User: The target is a YkuS family protein from Syntrophomonadaceae: MNKVVAVDDGLAPVKNFLTEQGCRIINIDAARNQKVDAVILSGMDRNFLGMSDIMIDAPVVSAEGMSPEEIWMAIKQVSRDLQ

The starting nanobody, numbered sequentially along its chain, is: QVQLVESGGGLVQAGGSLRLSCAVSGRTSNILLAGWFRQAPGKEREFVATIDFLGGRTLYADSVKGRFTISRDTAKNMVFLQMNSLKIEDTALYYCAVSLVLRLSRLGQPEQYAYWGQGTQVTVSS

Co-folded model of the target and the binder:
């Protein structure tokens, strides 16, 4: 399945893991111009002003202290569309 | 792991007030959503209120709007439910719940919450 996941800067292990799962990775800033299936933030200290419309339709996870597998599991638990 | 402990329940007369507290411990830095649910005997768990941790948005069930207020204290990892003008119909076991995932279209859905407390009983009498 070709899911589109917006991932914050500096999360290479997460990007690598999601690519292995078949996801297409885009930058958070690019997510404003297209529909995404999930959003992965590096932490809680983010500028969310431009993200509110994205967050209505896609699950959001903060990656701080989580492994890529934990992030994926959290998203799957609340969104079956990523299966 | 996240653990939640509710407190502040009890017996109160109709028209009275209670404040419920939820102490959250464990992996708290990733929590993006907190909510309150309730369950009366023989009924399904019902959404009461939720607060998102990114934008501070709140959502309330229609049955409690104007009477209940959800809030949080980030520094203390606490979530609160202020319940005013209580009615007999508010009698239930009240649960605190949190999620590591925020999905704004699903805020009232119990399936979106990964961690739950044991509940605190609220009983409203005439």
């Amino acid at each position: 399945m070709n899911k589109v996941v917006a991932v914050d800067d500096g999360l290479a292990p997460v990007k690598n893991f999601l690519t292995e799962q078949g996801c297409r990775i885009i930058n958070i800033d690019a997510a404003r111009n297209q529909k995404v299936d999930a959003v992965i933030l590096s932490g809680m200290d983010r500028n969310f002003l431009g993200m509110s419309d994205i967050m209505i339709d896609a699950p959001v996870v903060s990656a701080e202290g989580m492994s890529p597998e934990e992030i994926w599991m959290a998203i799957k638990q609340v969104s079956r569309d990523l299966q | 792991q996240v653990q939640l402990v509710e407190s502040g329940g009890g017996l109160v007369q109709a028209g009275g007030s209670l404040r419920l507290s939820c102490a959250v411990s464990g992996r708290t830095s990733n929590i993006l959503l907190a909510g309150w649910f309730r369950q009366a005997p023989g009924k399904e768990r019902e959404f009461v209120a939720t607060i998102d941790f990114l934008g501070g948005r709140t959502l309330y069930a229609d049955s409690v709007k104007g009477r209940f207020t959800i809030s949080r204290d980030t520094a203390k990892n606490m979530v609160f439910l202020q319940m005013n003008s209580l009615k007999i119909e508010d009698t239930a076991l009240y649960y605190c719940a949190v999620s590591l995932v925020l999905r704004l279209s699903r805020l009232g859905q119990p399936e979106q919450y990964a961690y739950w407390g044991q509940g605190t009983q609220v009983t409203v009498s005439s």

Reply: Every structure and binding outcome here is computed rather than measured.

User: What happens when binder leucine 54, in CDR2, is mutated to asparagine?

Reply: Predicted affinity is far lower. Leu54 rests against the target's Met44, whereas the asparagine variant has no reliably predicted binding mode. A short polar amide is probably a poor partner for that hydrophobic side chain.

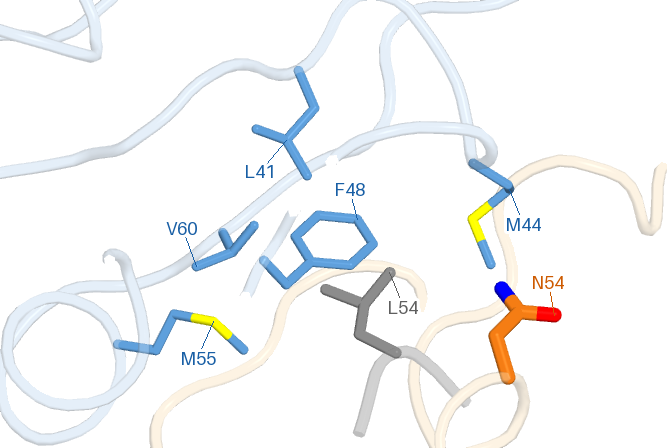
Leucine 54 to asparagine, overlaid on the baseline pose, with the old side chain gray, the new one orange and target residues, including Leu41 and Met44, blue. Here and below, any dashes link polar atoms that lie close in one sampled model; the discussion ignores those that don't recur across predictions.

User: What about its neighbor, phenylalanine 53 to leucine?

Reply: Predicted binding is about the same. Either side chain only grazes the target's Met44, so the aromatic ring seems dispensable. Ties are not carried forward, and the starting design remains the baseline.

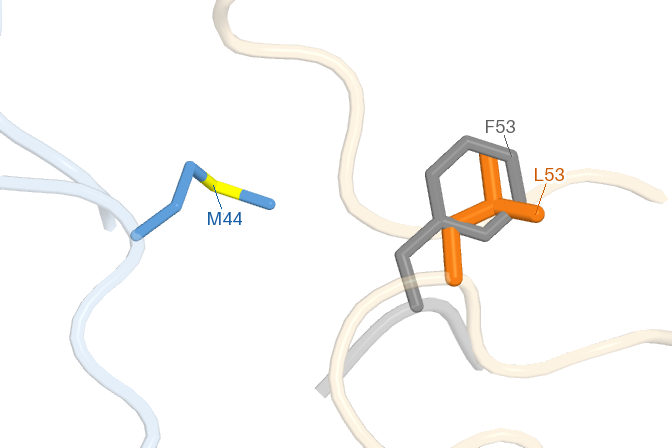
Phenylalanine 53 to leucine, beside target Met44.

User: And arginine 57 to leucine, also in CDR2?

Reply: The calculation has no real preference. Arg57 brushes the target's Ser52, and leucine makes no lasting contact, so little appears to be lost with the charge.

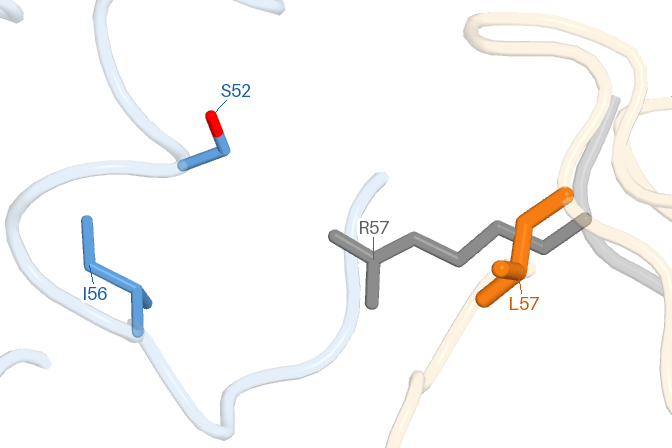
Arginine 57 to leucine, with target Ser52 and Ile56.

User: In CDR3, how does glutamine 112 to glycine fare?

Reply: Predicted affinity hardly moves. Removing the side chain ends a faint contact with the target's Val78, while binder Ser105 gains a backbone hydrogen bond to target Asp57. Together these bring no evident benefit.

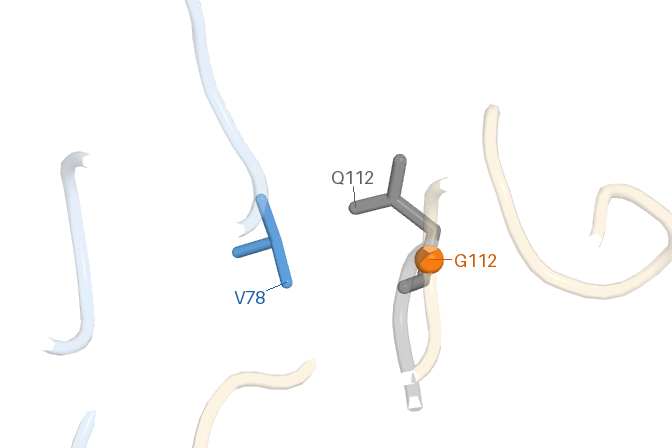
Glutamine 112 to glycine, near target Val78.

User: What does valine 101 to tyrosine do in that loop?

Reply: It is predicted to bind worse. Val101 nestles among the target's Pro59, Val61, Ala74 and Val78, and tyrosine keeps only Pro59 and Val78, suggesting that the ring is too bulky to settle into this hydrophobic patch. Binder Arg27 gains a hydrogen bond to the backbone of target Gly65, and binder Arg103 reaches target Asp57 and Leu82, but these do not compensate.

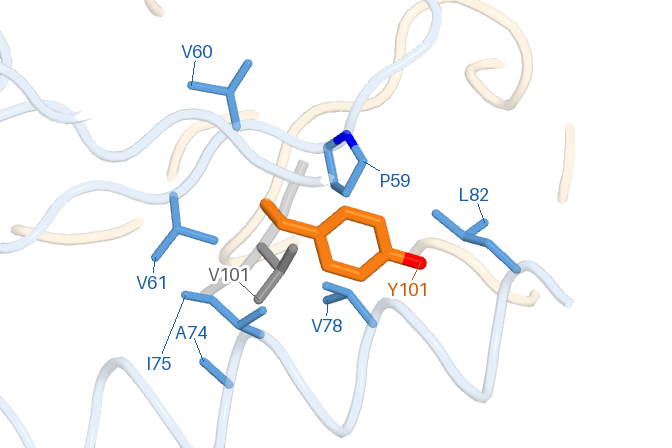
Valine 101 to tyrosine, among target Pro59, Val61, Ala74 and Val78.

User: And valine 101 to glycine?

Reply: This is a far poorer predicted binder, and the complex cannot be modelled with confidence. Glycine has no side chain to cover the patch that valine occupies, and its flexibility may also loosen CDR3.

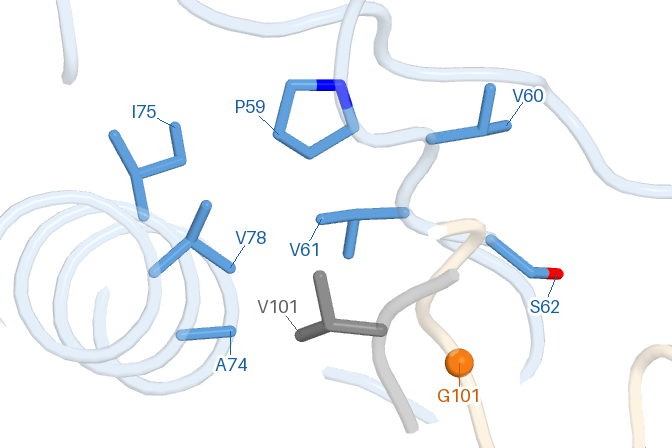
Valine 101 to glycine, facing target Pro59, Val61, Ala74 and Val78.

User: How does the trial of serine 99 to tyrosine turn out?

Reply: The calculation strongly disfavors it. Ser99, in CDR3, only skims the target's Val78, yet with tyrosine there the binder's placement becomes uncertain. So faint a contact does not explain the loss, though the large ring may crowd the loop or the interface.

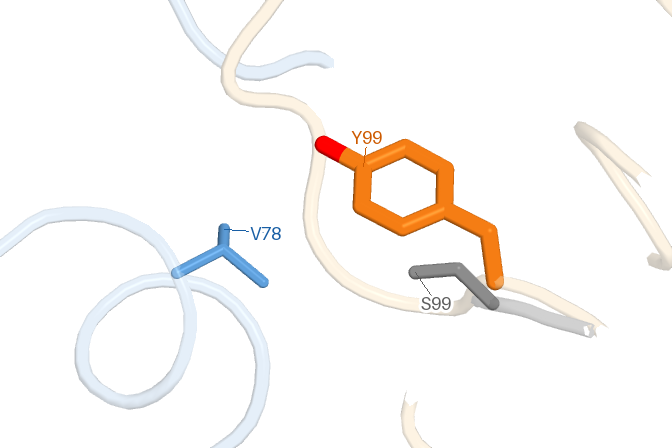
Serine 99 to tyrosine, overlaid on the baseline pose near target Val78.

User: Back in CDR2, what about leucine 54 to lysine?

Reply: It is predicted to bind far worse. Leucine's contact with target Met44 gives way to an unreliable pose. Both asparagine and the longer, charged lysine do badly, which points to a need for hydrophobic character here.

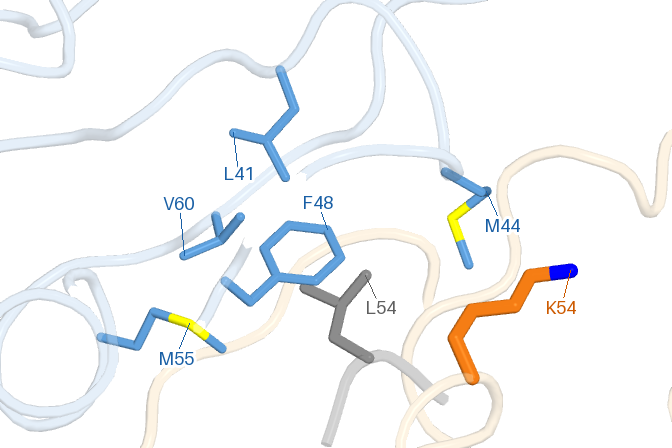
Leucine 54 to lysine, overlaid on the baseline pose near target Leu41, Met44 and Phe48.

User: What comes of leucine 104 to valine, in CDR3?

Reply: Predicted affinity is essentially unchanged. Leu104 has only a glancing contact with the target's Met55, and the shorter valine gives it up at no apparent cost.

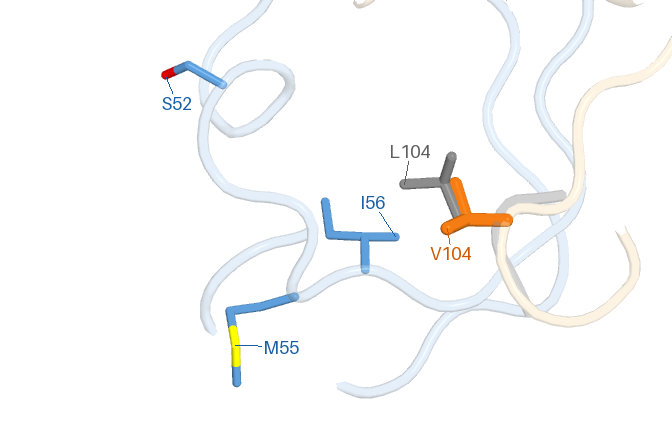
Leucine 104 to valine, with target Ser52, Met55 and Ile56.

User: In CDR1, what does asparagine 30 to aspartate do?

Reply: Predicted affinity is much lower. Asn30 hydrogen-bonds to the backbone of the target's Ser62 and Glu64 and lies against its Met66, while the variant finds no dependable pose. Aspartate has nearly the same shape but lacks the amide's hydrogen-bond donor, and its negative charge probably sits badly near backbone carbonyls and the acidic Glu64.

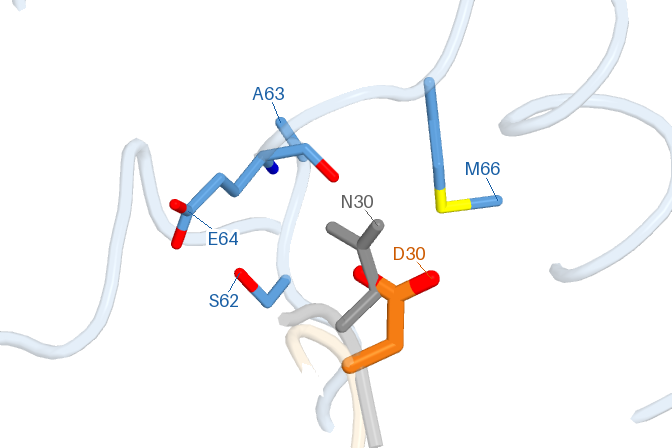
Asparagine 30 to aspartate, beside target Ser62, Glu64 and Met66.

User: And glycine 108 to alanine, in CDR3?

Reply: The two are comparable predicted binders. Neither residue holds a contact with the target, and the added methyl seems tolerated. Binder Arg103 picks up a contact with target Val78, without shifting the outcome.

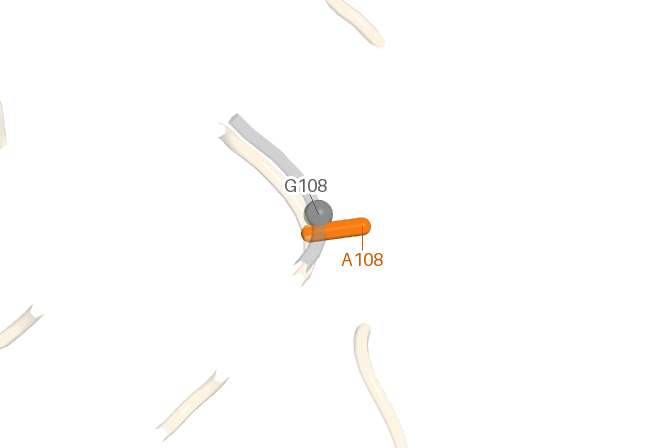
Glycine 108 to alanine, with no target residue close enough to draw.

User: How about valine 101 to glutamate?

Reply: This mutation is heavily disfavored by the calculation. Valine's hydrophobic contacts are replaced by no trustworthy binding mode, probably because burying a carboxylate against the target's Val61, Ala74 and Val78 is costly. With the tyrosine and glycine trials, this suggests that the site suits a compact nonpolar side chain.

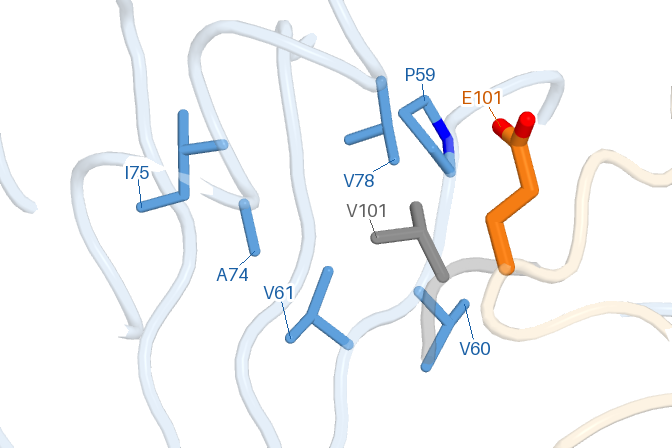
Valine 101 to glutamate, among target Pro59, Val61, Ala74 and Val78.

User: What happens with leucine 104 to tyrosine?

Reply: Predicted binding stays level. A light touch on the target's Met55 becomes one on its Ile56, and binder Arg27 gains a hydrogen bond to the backbone of target Gly65. Position 104 accepts both a smaller and a larger residue, so it looks peripheral.

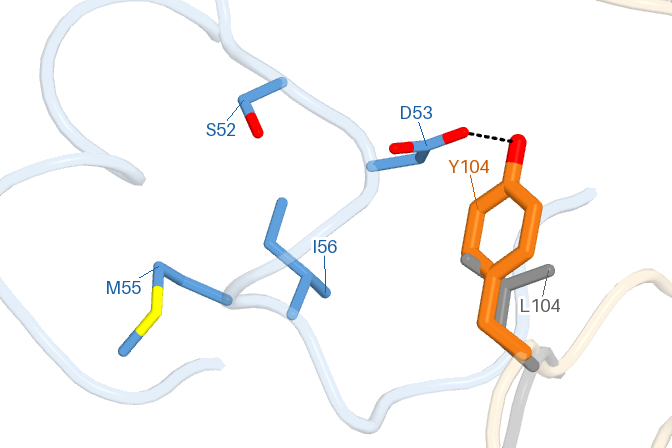
Leucine 104 to tyrosine, near target Met55 and Ile56.

User: And its neighbor, arginine 103 to tryptophan?

Reply: Predicted affinity is higher, and this variant becomes the baseline. Arg103 lies against the target's Ala58 and Pro59. Tryptophan keeps both, packs against and hydrogen-bonds to target Asp57, and reaches Val78 and Ser79 on the target's helix. Its broad, rigid indole probably helps by bridging loop and helix while still offering a hydrogen-bond donor.

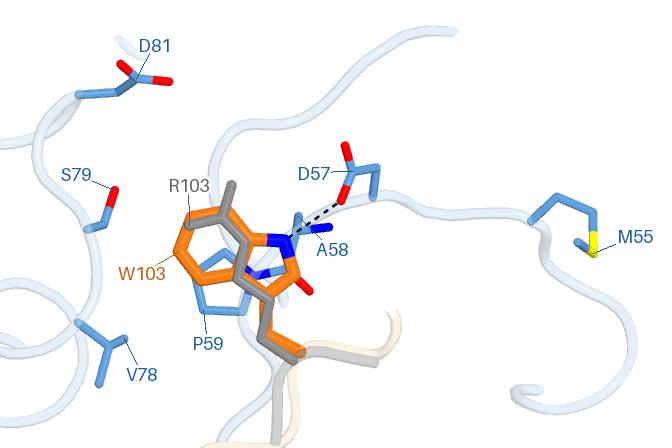
Arginine 103 to tryptophan, with target Asp57, Ala58, Pro59, Val78 and Ser79.

User: With Trp103 in the binder, what does phenylalanine 53 to leucine do?

Reply: Again the calculation is indifferent. Both residues just skim the target's Met44, as they do with Arg103 in the binder, and Phe53 stays.

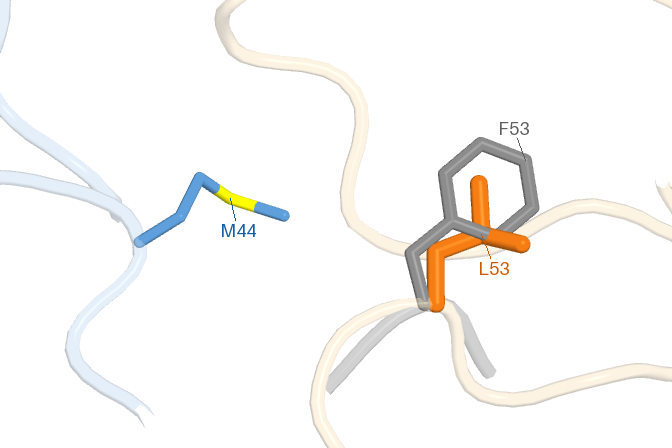
Phenylalanine 53 to leucine, next to target Met44.

User: What about tryptophan 103 to serine?

Reply: It is a much poorer predicted binder than the baseline. Serine loses the hydrogen bond to target Asp57 and the packing across loop and helix, leaving a marginal contact with target Pro59. This supports the idea that the position needs size and reach.

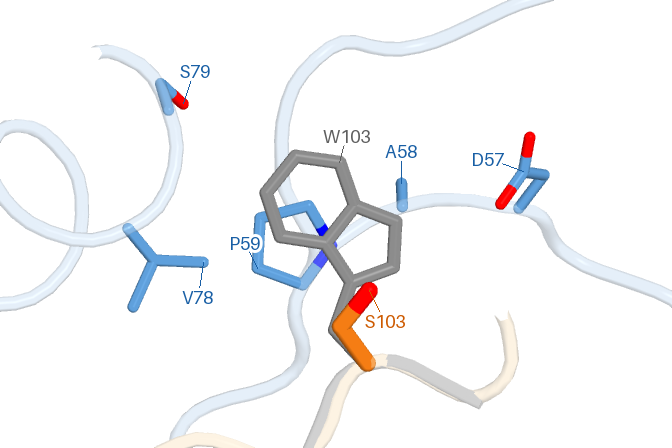
Tryptophan 103 to serine, facing target Asp57, Pro59 and Val78.

User: How does glutamine 112 to leucine fare?

Reply: The calculation favors it, and it joins Trp103 in the baseline. In the Trp103 design, Gln112 already rests on the target's Val78, and leucine extends that contact to target Leu82. Binder Trp103 and Arg106 also close in on Leu82, with Arg106 hydrogen-bonding to its backbone, while binder Val101 loses contact with target Val61. A nonpolar side chain likely completes a hydrophobic cluster at the end of the helix.

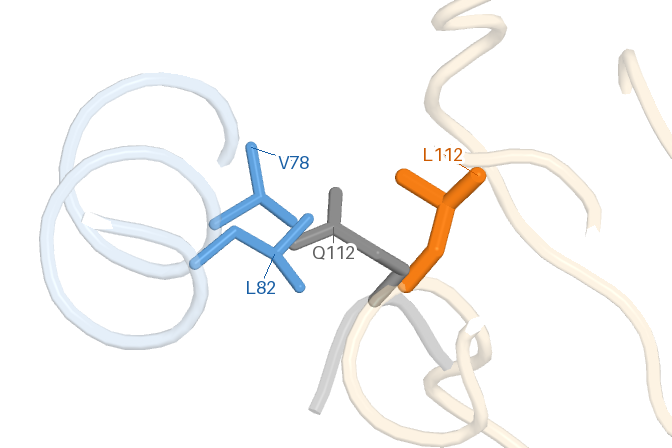
Glutamine 112 to leucine, beside target Val78 and Leu82.

User: And phenylalanine 53 to lysine?

Reply: Predicted affinity is about the same, so the baseline stands. Lysine lies more fully against the target's Met44, presumably through its aliphatic stem, but binder Leu54 loses a contact with target Leu41. The two changes may offset each other.

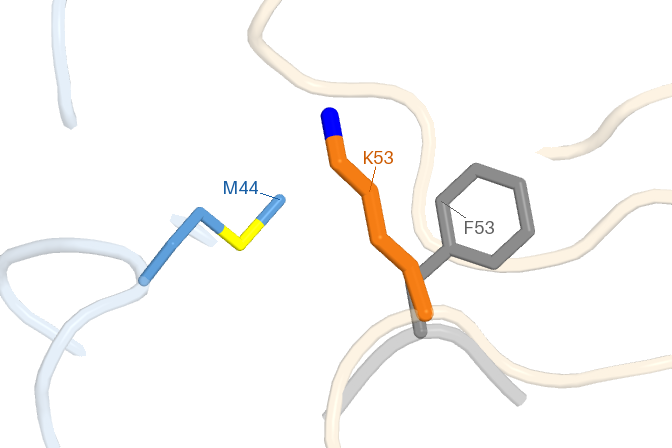
Phenylalanine 53 to lysine, near target Met44.

User: Which design is best overall?

Reply: The design combining arginine 103 to tryptophan with glutamine 112 to leucine is predicted to bind far better than the start, and its interface is modelled with confidence. Its sequence is: QVQLVESGGGLVQAGGSLRLSCAVSGRTSNILLAGWFRQAPGKEREFVATIDFLGGRTLYADSVKGRFTISRDTAKNMVFLQMNSLKIEDTALYYCAVSLVLWLSRLGQPELYAYWGQGTQVTVSS

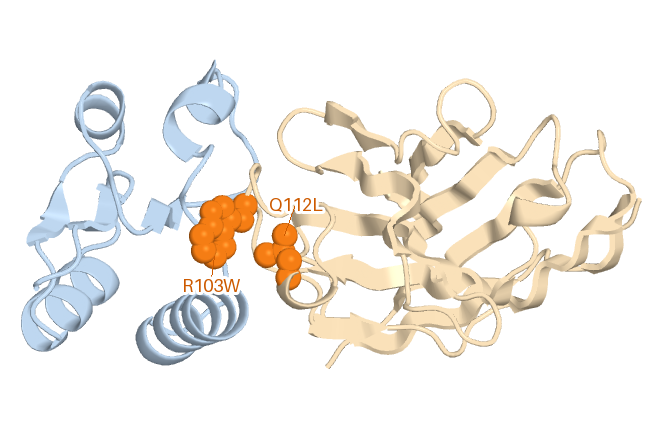
The whole final complex, with the target pale blue, the binder pale orange and the mutated Trp103 and Leu112 side chains as orange spheres.

User: What does this target want from a binder?

Reply: The predictions favor a CDR3 that covers the hydrophobic surface between the target's Pro59 and its helix at Ala74, Val78 and Leu82. On the binder, that means a compact valine at 101, a broad tryptophan at 103 and a leucine at 112. They also favor the binder's hydrophobic Leu54 against target Leu41, Met44 and Leu49, and its neutral Asn30 amide against the backbone of target Ser62 and Glu64. Binder Arg27 forms a salt bridge with target Glu70, and binder Leu102 pairs backbone to backbone with target Val60, though neither position is tested by mutation.

The calculations disfavor polar or charged residues at binder position 54, aspartate at 30, tyrosine at 99, serine at 103, and glycine, glutamate or tyrosine at 101. Binder positions 53, 57, 104 and 108 tolerate the substitutions tried, with no predicted gain in affinity.